# Mutating a minibinder against an Acinetobacter DUF6378 domain-containing protein

The target was a DUF6378 domain-containing protein from Acinetobacter.

Target sequence: MSEIDNTLNERGARYGNYSDVASTTQQLMAIVECGANYEHLNAEQKTSLFMICNKIARAVNGDPQYFDNWRDIAGYATLAERACEVVETPKAIMEALRGGHE

Starting binder sequence: GRKELEKLGKKKSKKRKKEKKAALKIIKATIKETKAMLKEMEKEIKDPEATKQFRDKAIYLALLKVQFKNTKKALAEIRGLKAELKEMMKQ

Predicted starting complex, target first:
């Protein structure tokens, strides 16, 4: 048994088998992409959702007590929050008020 | 007749005034939330331990600084919209 094989075995226990993680990630993303407004998300939000689904997949197929998976989910959720285009709702309201006067 | 048109005109004017007040409340809430987000970002930028969530602290910090700058610009824009709405409400 090589050091590489031992490292891959340790990663499998911690992060889950790659095939299982990939399958779980794609199934989660299929559900997420069914959201009616998925295509209205920006690139940072879509990317963060993918990374969150991947970390969930690793947690449920590997060691669920491995702290980094859960910490990464929080990090990507925070990045997605900061990517919100907070001006969009105020802009839409103002456009409606400007047009509705006529 | 004429009385009915005046009543309808006053009703529309009151509705538009109520809509503007509701809009102002939403815009004020958005400003408050955006300011809170900026405060948390600034706290994280100043705290060298805050970047532990990501292995590559330098990349995370660089992204955080960009998002902070962009959010400051968004806040300024929302404040401009608030000022425009307040001017509309005077008329």
């Amino acid at each position: 048994m090589s050091e590489i094989d031992n490292t891959l075995n340790e990663r499998g226990a911690r992060y889950g088998n790659y095939s299982d993680v990939a399958s779980t990630t794609q199934q989660l993303m299929a559900i997420v992409e069914c959201g009616a407004n998925y295509e209205h998300l920006n690139a940072e939000q879509k990317t963060s959702l993918f990374m969150i689904c991947n970390k969930i997949a690793r947690a449920v197929n590997g060691d669920p007590q491995y702290f980094d998976n859960w910490r990464d989910i929080a990090g990507y959720a925070t990045l997605a929050e900061r990517a919100c285009e907070v001006v969009e709702t105020p802009k839409a309201i103002m456009e409606a008020l400007r047009g509705g006067h006529e | 007749g004429r009385k009915e048109l005046e009543k309808l005109g006053k009703k529309k004017s009151k509705k538009r005034k109520k809509e503007k007040k509701a809009a102002l409340k939403i815009i004020k809430a958005t400003i408050k939330e955006t300011k809170a987000m900026l405060k948390e970002m600034e706290k994280e930028i100043k705290d060298p331990e805050a970047t532990k969530q990501f292995r590559d602290k330098a990349i995370y910090l660089a992204l955080l600084k960009v998002q902070f700058k962009n959010t400051k610009k968004a806040l300024a824009e929302i404040r401009g919209l608030k000022a425009e709405l307040k001017e509309m409400m005077k008329q």

All structures and binding outcomes here are predictions from modeled target–binder complexes, not measurements.

## Glutamine 53 to serine, glutamate 77 to tryptophan

This variant brought no real change in predicted binding, so the starting design remained the parent sequence. In the binder's loop, Ser53 gave up glutamine's packing against target Arg71. On helix 3, Trp77 kept the contact with target Val87 and added Lys91. The loss and gain may have offset each other.

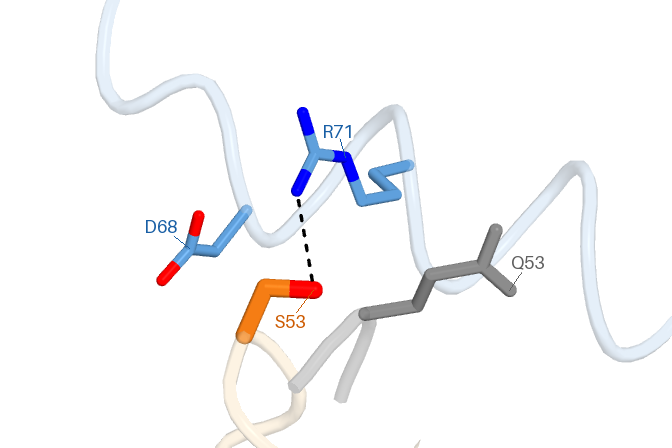
Glutamine 53 to serine near target Asp68 and Arg71, with the overlaid old side chain gray, the new one orange and target residues blue. The close-ups each come from a single predicted structure, whose polar contacts are dashed; only those that persist from model to model count as bonds in the text.

## Arginine 16 to tyrosine

Compared with the parent sequence, the tyrosine variant was predicted to bind more strongly. On helix 1, arginine had only grazed target His101. Tyr16 packed against target Leu97 and His101, hydrogen bonding to both His101 and the Leu97 backbone. An aromatic ring with a polar tip apparently suited this mixed surface, and the mutation was carried forward.

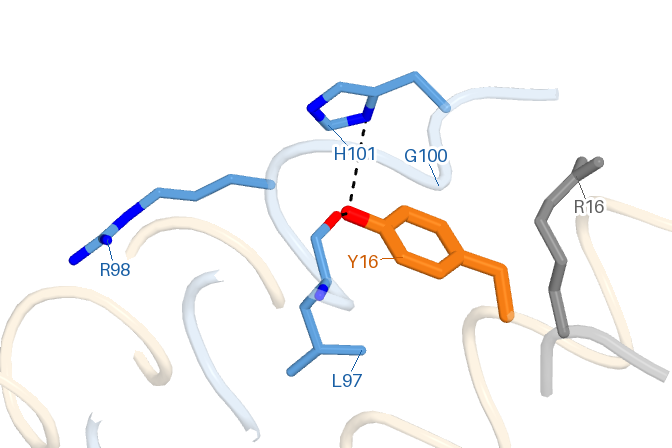
Arginine 16 to tyrosine beside target Leu97 and His101.

## Serine 13 to leucine, glutamine 53 to lysine, glutamine 67 to arginine

With these mutations in place, the binder was predicted to hold more loosely, and they were dropped. Position 13 made no lasting contact either way. Lys53 lost glutamine's hydrogen bond and packing with target Arg71. On helix 3, Arg67 gained a salt bridge to target Glu44 but lost the hydrogen bond and packing with target Leu79. Those losses may have outweighed the new charge pair.

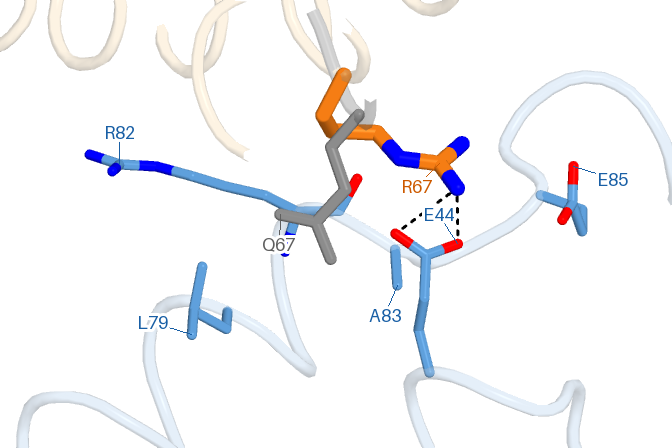
Glutamine 67 to arginine among target Glu44, Leu79, Arg82 and Ala83.

## Arginine 55 to serine

The serine variant left predicted binding about level, and the parent sequence stayed. The loop's Arg55 had rested against target Tyr15 and made a backbone hydrogen bond to target Asp72, but sat near the target's positive Lys55 and Arg58. Serine held no consistent contact, so relief from repulsion perhaps balanced the lost interactions.

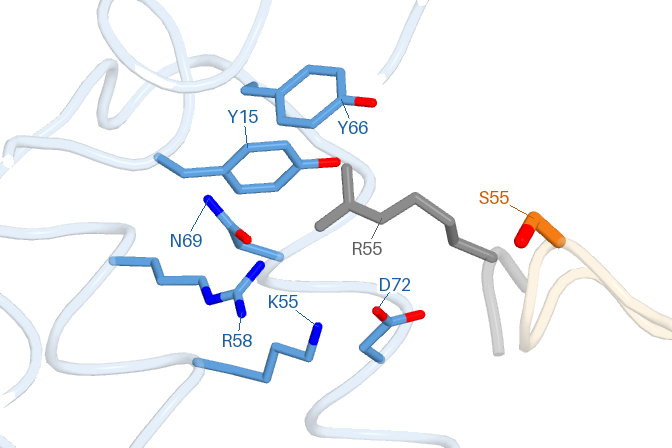
Arginine 55 to serine near target Tyr15, Lys55, Arg58 and Asp72.

## Tyrosine 16 to isoleucine, isoleucine 27 to valine, phenylalanine 54 to methionine

Against the parent sequence, this variant was predicted to be far weaker and was discarded. Previously, Tyr16 had engaged target Leu97 and His101, Ile27 on helix 1 had covered target Pro90 and Met94, and the loop's Phe54 had met target Asp72 and Tyr76. The variant could not be placed reliably, so no new contacts explained which mutation mattered.

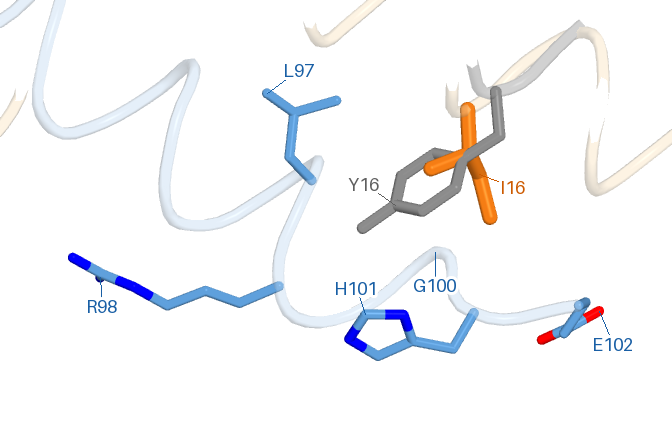
Tyrosine 16 to isoleucine, overlaid on the earlier pose near target Leu97 and His101.

## Glutamate 44 to lysine, aspartate 56 to leucine

Once both mutations were made, modeled binding became far looser, and neither was kept. The binder's Glu44, on helix 1, had formed a salt bridge with target Arg82. The loop's Asp56 had paired with target Lys55 and hydrogen bonded to target Tyr76. Losing both charge pairs was a plausible cause, though the new complex was too uncertain to interpret.

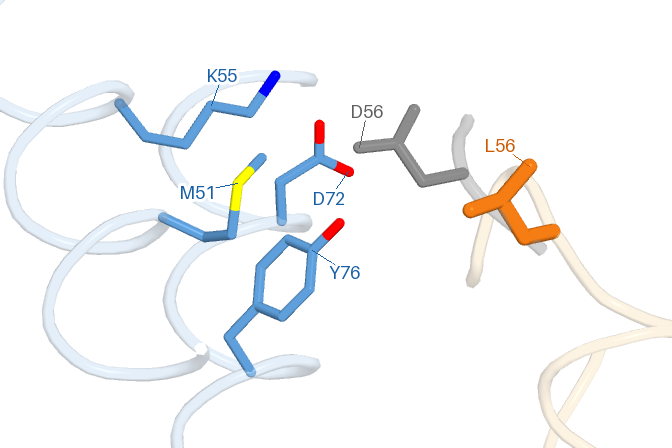
Aspartate 56 to leucine near target Met51, Lys55, Asp72 and Tyr76.

## Glutamate 44 to tryptophan

The tryptophan variant was a predicted regression, so the parent sequence stood. No dependable binding arrangement emerged, but a neutral ring cannot replace glutamate's salt bridge to target Arg82. This single mutation suggested that the acid mattered in its own right.

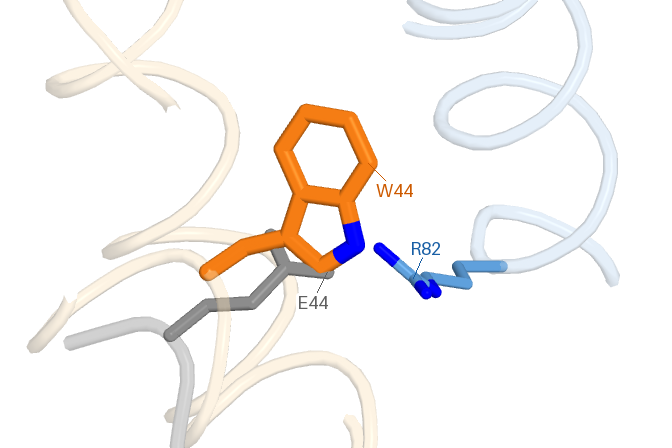
Glutamate 44 to tryptophan beside target Arg82.

## Serine 13 to threonine, glutamate 19 to tyrosine, leucine 81 to isoleucine

Relative to the parent sequence, predicted binding was weaker, and the variant was set aside. On helix 1, position 13 still had no stable contact, while Tyr19 settled against target Leu97, which glutamate had only brushed. On helix 3, Ile81 retained leucine's contacts with target Pro90, Lys91 and Met94. However, binder Ile27 lost its contact with that methionine, possibly reflecting a poorer hydrophobic fit.

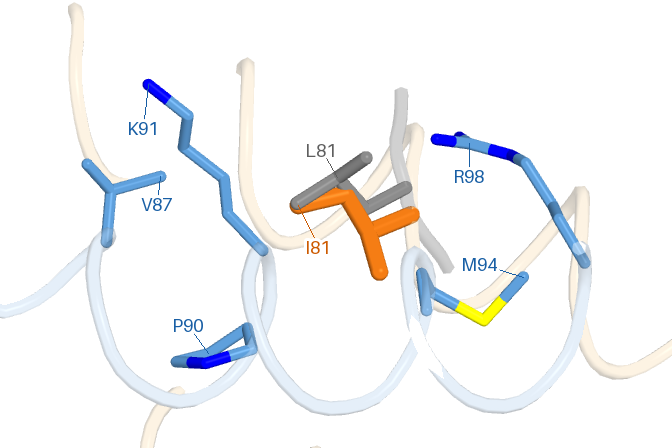
Leucine 81 to isoleucine against target Pro90, Lys91 and Met94.

## Lysine 12 to asparagine, phenylalanine 54 to asparagine

With both asparagines installed, the binder was expected to bind much as before, and the parent sequence was retained. Position 12 lost only a glancing contact with target Glu102. Asn54 gave up the ring's packing against target Asp72 and Tyr76, and binder Gln53 stopped packing against target Arg71. Those loop contacts appeared to be dispensable here.

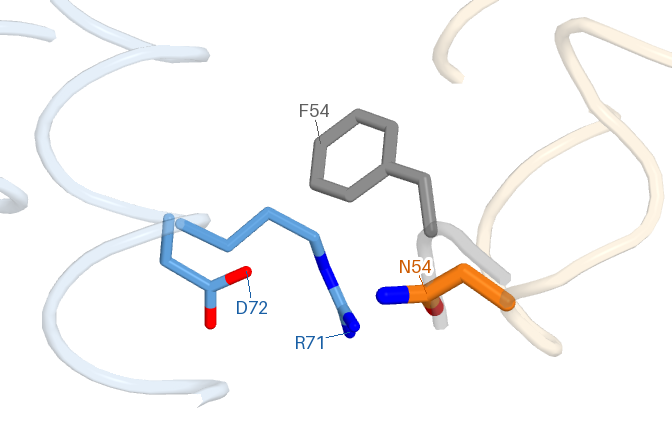
Phenylalanine 54 to asparagine near target Arg71 and Asp72, with the old binder overlaid on the new pose.

## Arginine 55 to serine, tyrosine 60 to methionine, alanine 74 to glutamine

This combination was a predicted improvement and became the parent sequence. Ser55 removed arginine's like-charge pairing, kept the backbone hydrogen bond to target Asp72 and touched target Asp68. On helix 3, flexible Met60 added target Asp72 and Tyr76 to tyrosine's contacts with Gly75 and Leu79.

Where alanine had scarcely reached target Val86, Gln74 lay along the target's Glu85, Val86 and Val87, hydrogen bonding to both valine backbones. Since Ser55 alone had been neutral, the gain probably involved the other mutations or the combination.

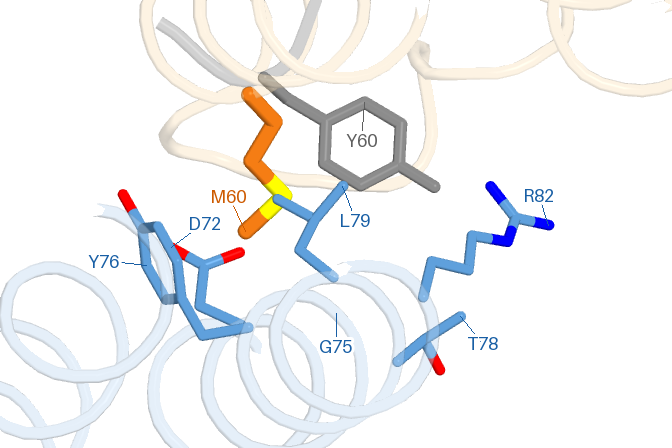
Tyrosine 60 to methionine among target Asp72, Gly75, Tyr76 and Leu79.

## Glutamine 53 to tyrosine, aspartate 56 to lysine

Next to the parent sequence, this pair gave weaker predicted binding and was not kept. Tyr53 contacted target Ala74 instead of Arg71. Lys56 lost all of aspartate's interactions, including the salt bridge to target Lys55 and the hydrogen bond to target Tyr76. Binder Ser55 also let go of target Asp68 and Asp72, suggesting that the loop had lost its anchoring.

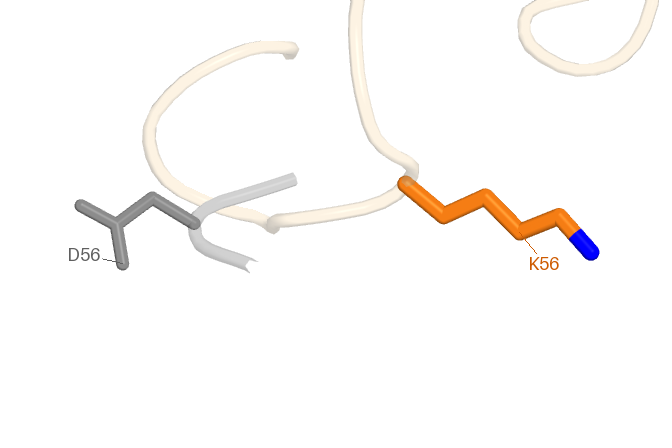
Aspartate 56 to lysine, with the old binder overlaid and no target residue close enough to draw.

## Methionine 37 to glutamate, phenylalanine 54 to tyrosine, methionine 60 to tyrosine

Once these mutations were introduced, the binder was predicted to bind more loosely, so the parent sequence stayed. On helix 1, charged Glu37 only skimmed target Val86, where methionine had packed. Tyr54 preserved phenylalanine's contacts, but Tyr60 lost those with target Asp72 and Tyr76. New helix 3 contacts with target Leu79 and Glu44 apparently did not compensate.

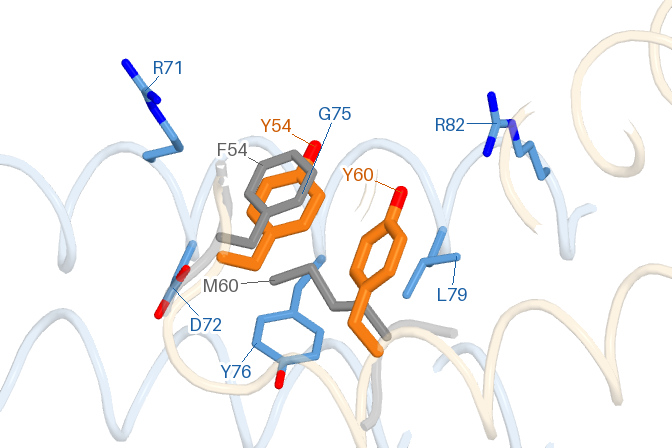
Methionine 60 to tyrosine and phenylalanine 54 to tyrosine near target Arg71, Asp72, Gly75, Tyr76 and Leu79.

## Tyrosine 16 to tryptophan, leucine 64 to glutamate, valine 66 to asparagine

This variant was a step back in predicted binding and was dropped. Two marginal helix 3 positions gained partners: Glu64 formed a salt bridge with target Arg82, and Asn66 a hydrogen bond with target Glu44. Trp16 still lay against target Leu97 but lost the backbone hydrogen bond and the His101 contact, while binder Met37 left target Val86. The added polar contacts may have been worth less than those lost.

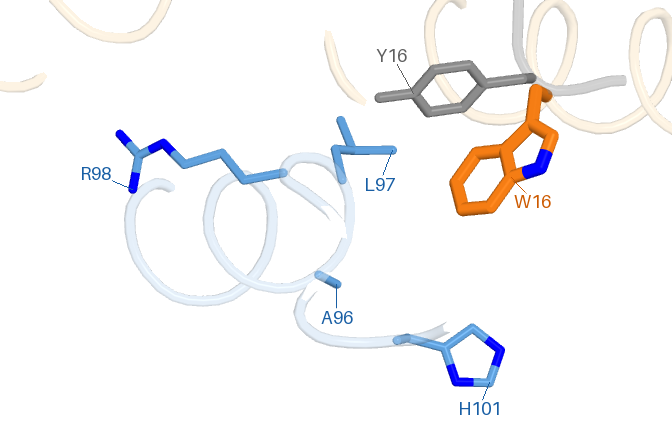
Tyrosine 16 to tryptophan beside target Leu97 and His101.

## Isoleucine 59 to phenylalanine, glutamine 67 to aspartate

Compared with the parent sequence, this variant was predicted to be stronger, and both helix 3 mutations were carried forward. Isoleucine had hardly reached target Tyr76, whereas the larger Phe59 packed against the target's Thr47, Met51 and Tyr76. Asp67 gave up glutamine's hydrogen bonds and lay against target Arg82 and Ala83, while binder Leu64 and Val66 gained packing with target Leu79 and Glu44, respectively. Burying a ring and placing a short acid near arginine could both have helped, but neither was tested alone.

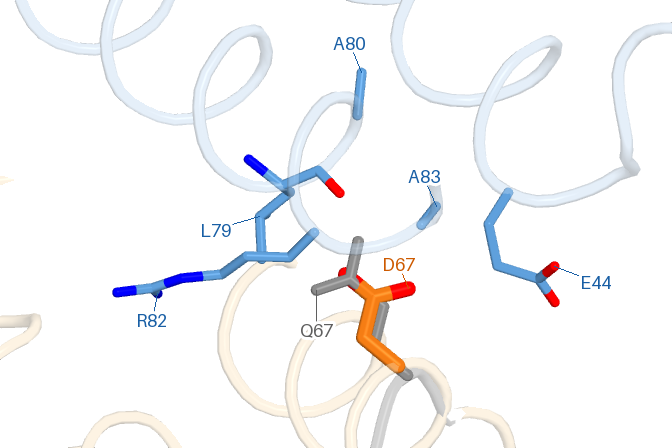
Glutamine 67 to aspartate among target Glu44, Leu79, Arg82 and Ala83.

## Leucine 81 to phenylalanine

With phenylalanine at position 81, the binder was expected to hold about as before, and leucine stayed. The ring kept the contacts with target Pro90, Lys91 and Met94 and added Val87. This patch seemed to accommodate extra bulk without rewarding it.

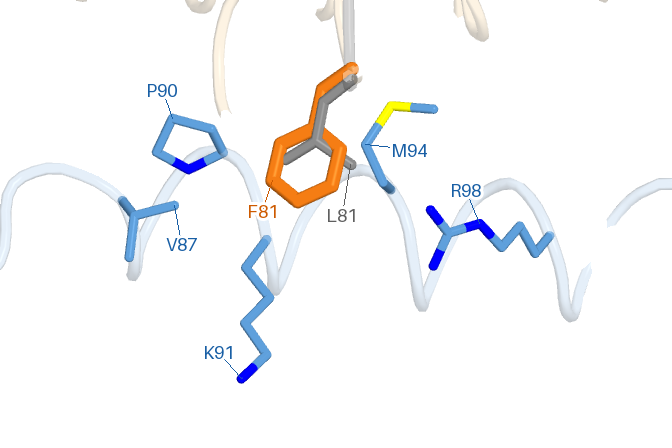
Leucine 81 to phenylalanine against target Val87, Pro90, Lys91 and Met94.

## Methionine 41 to leucine

The leucine variant was a large predicted regression and was rejected. Methionine had extended from helix 1 to pack against target Arg82, which the shorter, branched leucine only grazed. Binder Asp67 also lost its packing with that arginine and sat near the like charge of target Glu44. Methionine's reach may have supported this whole cluster.

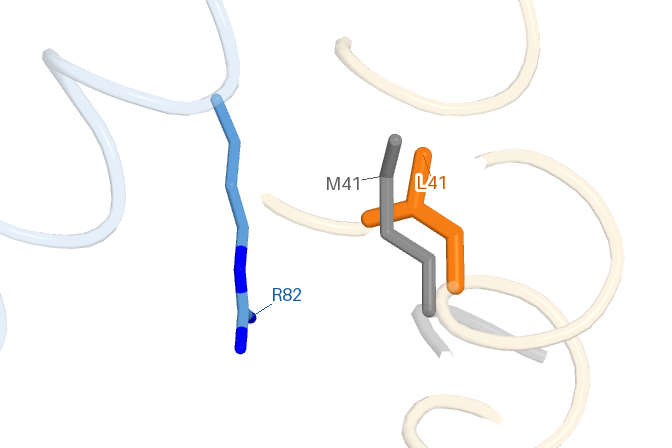
Methionine 41 to leucine beside target Arg82.

## Tyrosine 16 to phenylalanine, phenylalanine 54 to tryptophan, isoleucine 78 to arginine

Against the parent sequence, predicted binding was far weaker, and none of these mutations was kept. They removed Tyr16's hydroxyl, enlarged the loop ring that had met target Arg71 and Gly75, and put a charge on helix 3 where Ile78 had covered target Val86, Val87 and Pro90. Arginine seemed a poor match for that nonpolar patch, but without a trustworthy pose the cause remained open.

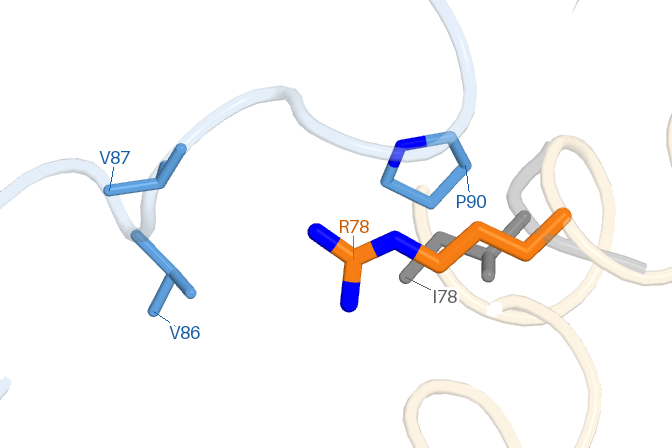
Isoleucine 78 to arginine near target Val86, Val87 and Pro90.

## Glutamate 40 to phenylalanine, aspartate 67 to tyrosine

Once both rings were added, modeled binding became far looser, and the variant was discarded. On helix 1, Phe40 packed against target Arg82, which glutamate had only brushed, and Tyr67 added contacts with target Glu44 and Leu79. Yet binder Met37, Phe54 and Ser55 each lost an interaction. The extra bulk may have shifted the binder, and removing two acids near the arginine may also have hurt.

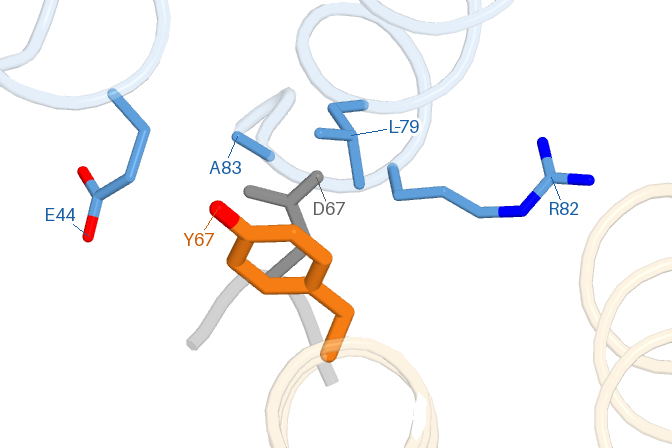
Aspartate 67 to tyrosine among target Glu44, Leu79, Arg82 and Ala83.

## Lysine 20 to isoleucine, glutamate 44 to proline, methionine 60 to glutamine

This combination was a large setback in predicted binding, leaving the parent sequence unchanged. Lys20 had made only slight contact with target Leu97. Pro44 removed the acid that paired with target Arg82 and risked distorting helix 1, while Gln60 put a polar amide where methionine had covered target Gly75, Tyr76 and Leu79. The complex could not be modeled confidently, so these remained possible explanations.

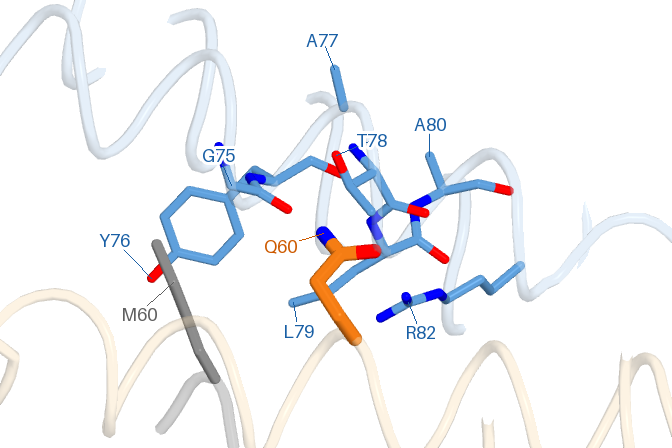
Methionine 60 to glutamine, overlaid on the earlier pose near target Gly75, Tyr76 and Leu79.

## The best design

The best design combined arginine 16 to tyrosine, arginine 55 to serine, isoleucine 59 to phenylalanine, tyrosine 60 to methionine, glutamine 67 to aspartate and alanine 74 to glutamine. It was predicted to bind far better than the start, with a confidently modeled interface.

Final binder sequence: GRKELEKLGKKKSKKYKKEKKAALKIIKATIKETKAMLKEMEKEIKDPEATKQFSDKAFMLALLKVDFKNTKKQLAEIRGLKAELKEMMKQ

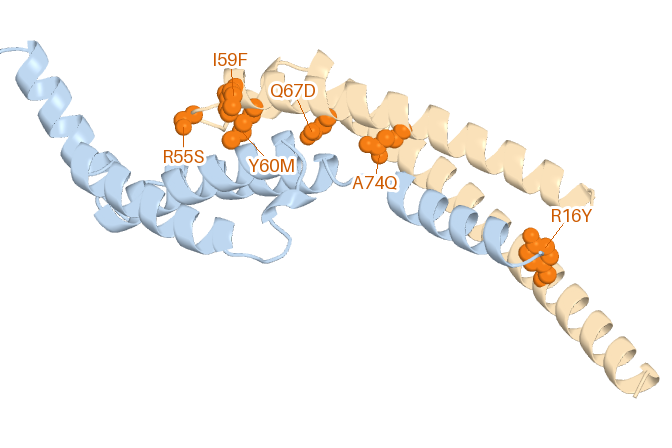
The final complex, with the target pale blue, the binder pale orange and the mutated side chains as orange spheres.

## What this target wants from a binder

The predictions favored hydrophobic coverage of the target from Val86 to Leu97, supplied by binder residues including Ile27, Met37, Ile78 and Leu81. At either end, they favored side chains that could both pack and hydrogen bond to the target's backbone: glutamine at 74 and tyrosine at 16.

Around target Arg82, single mutations supported a long, flexible methionine at binder position 41 and an acid at 44, with the compact Asp67 alongside in the best design. Around target Tyr76, the preferred binder had an aromatic ring at 59, methionine at 60 and an aspartate at 56 that also paired with target Lys55, although that evidence came from combined mutations.

The predictions argued against removing the acids at 44 and 56 or shortening Met41. Variants with a charge at 37 or 78, or a large side chain at 67, also fared poorly. Extra contacts alone were a weak guide, especially when they came at the expense of existing ones.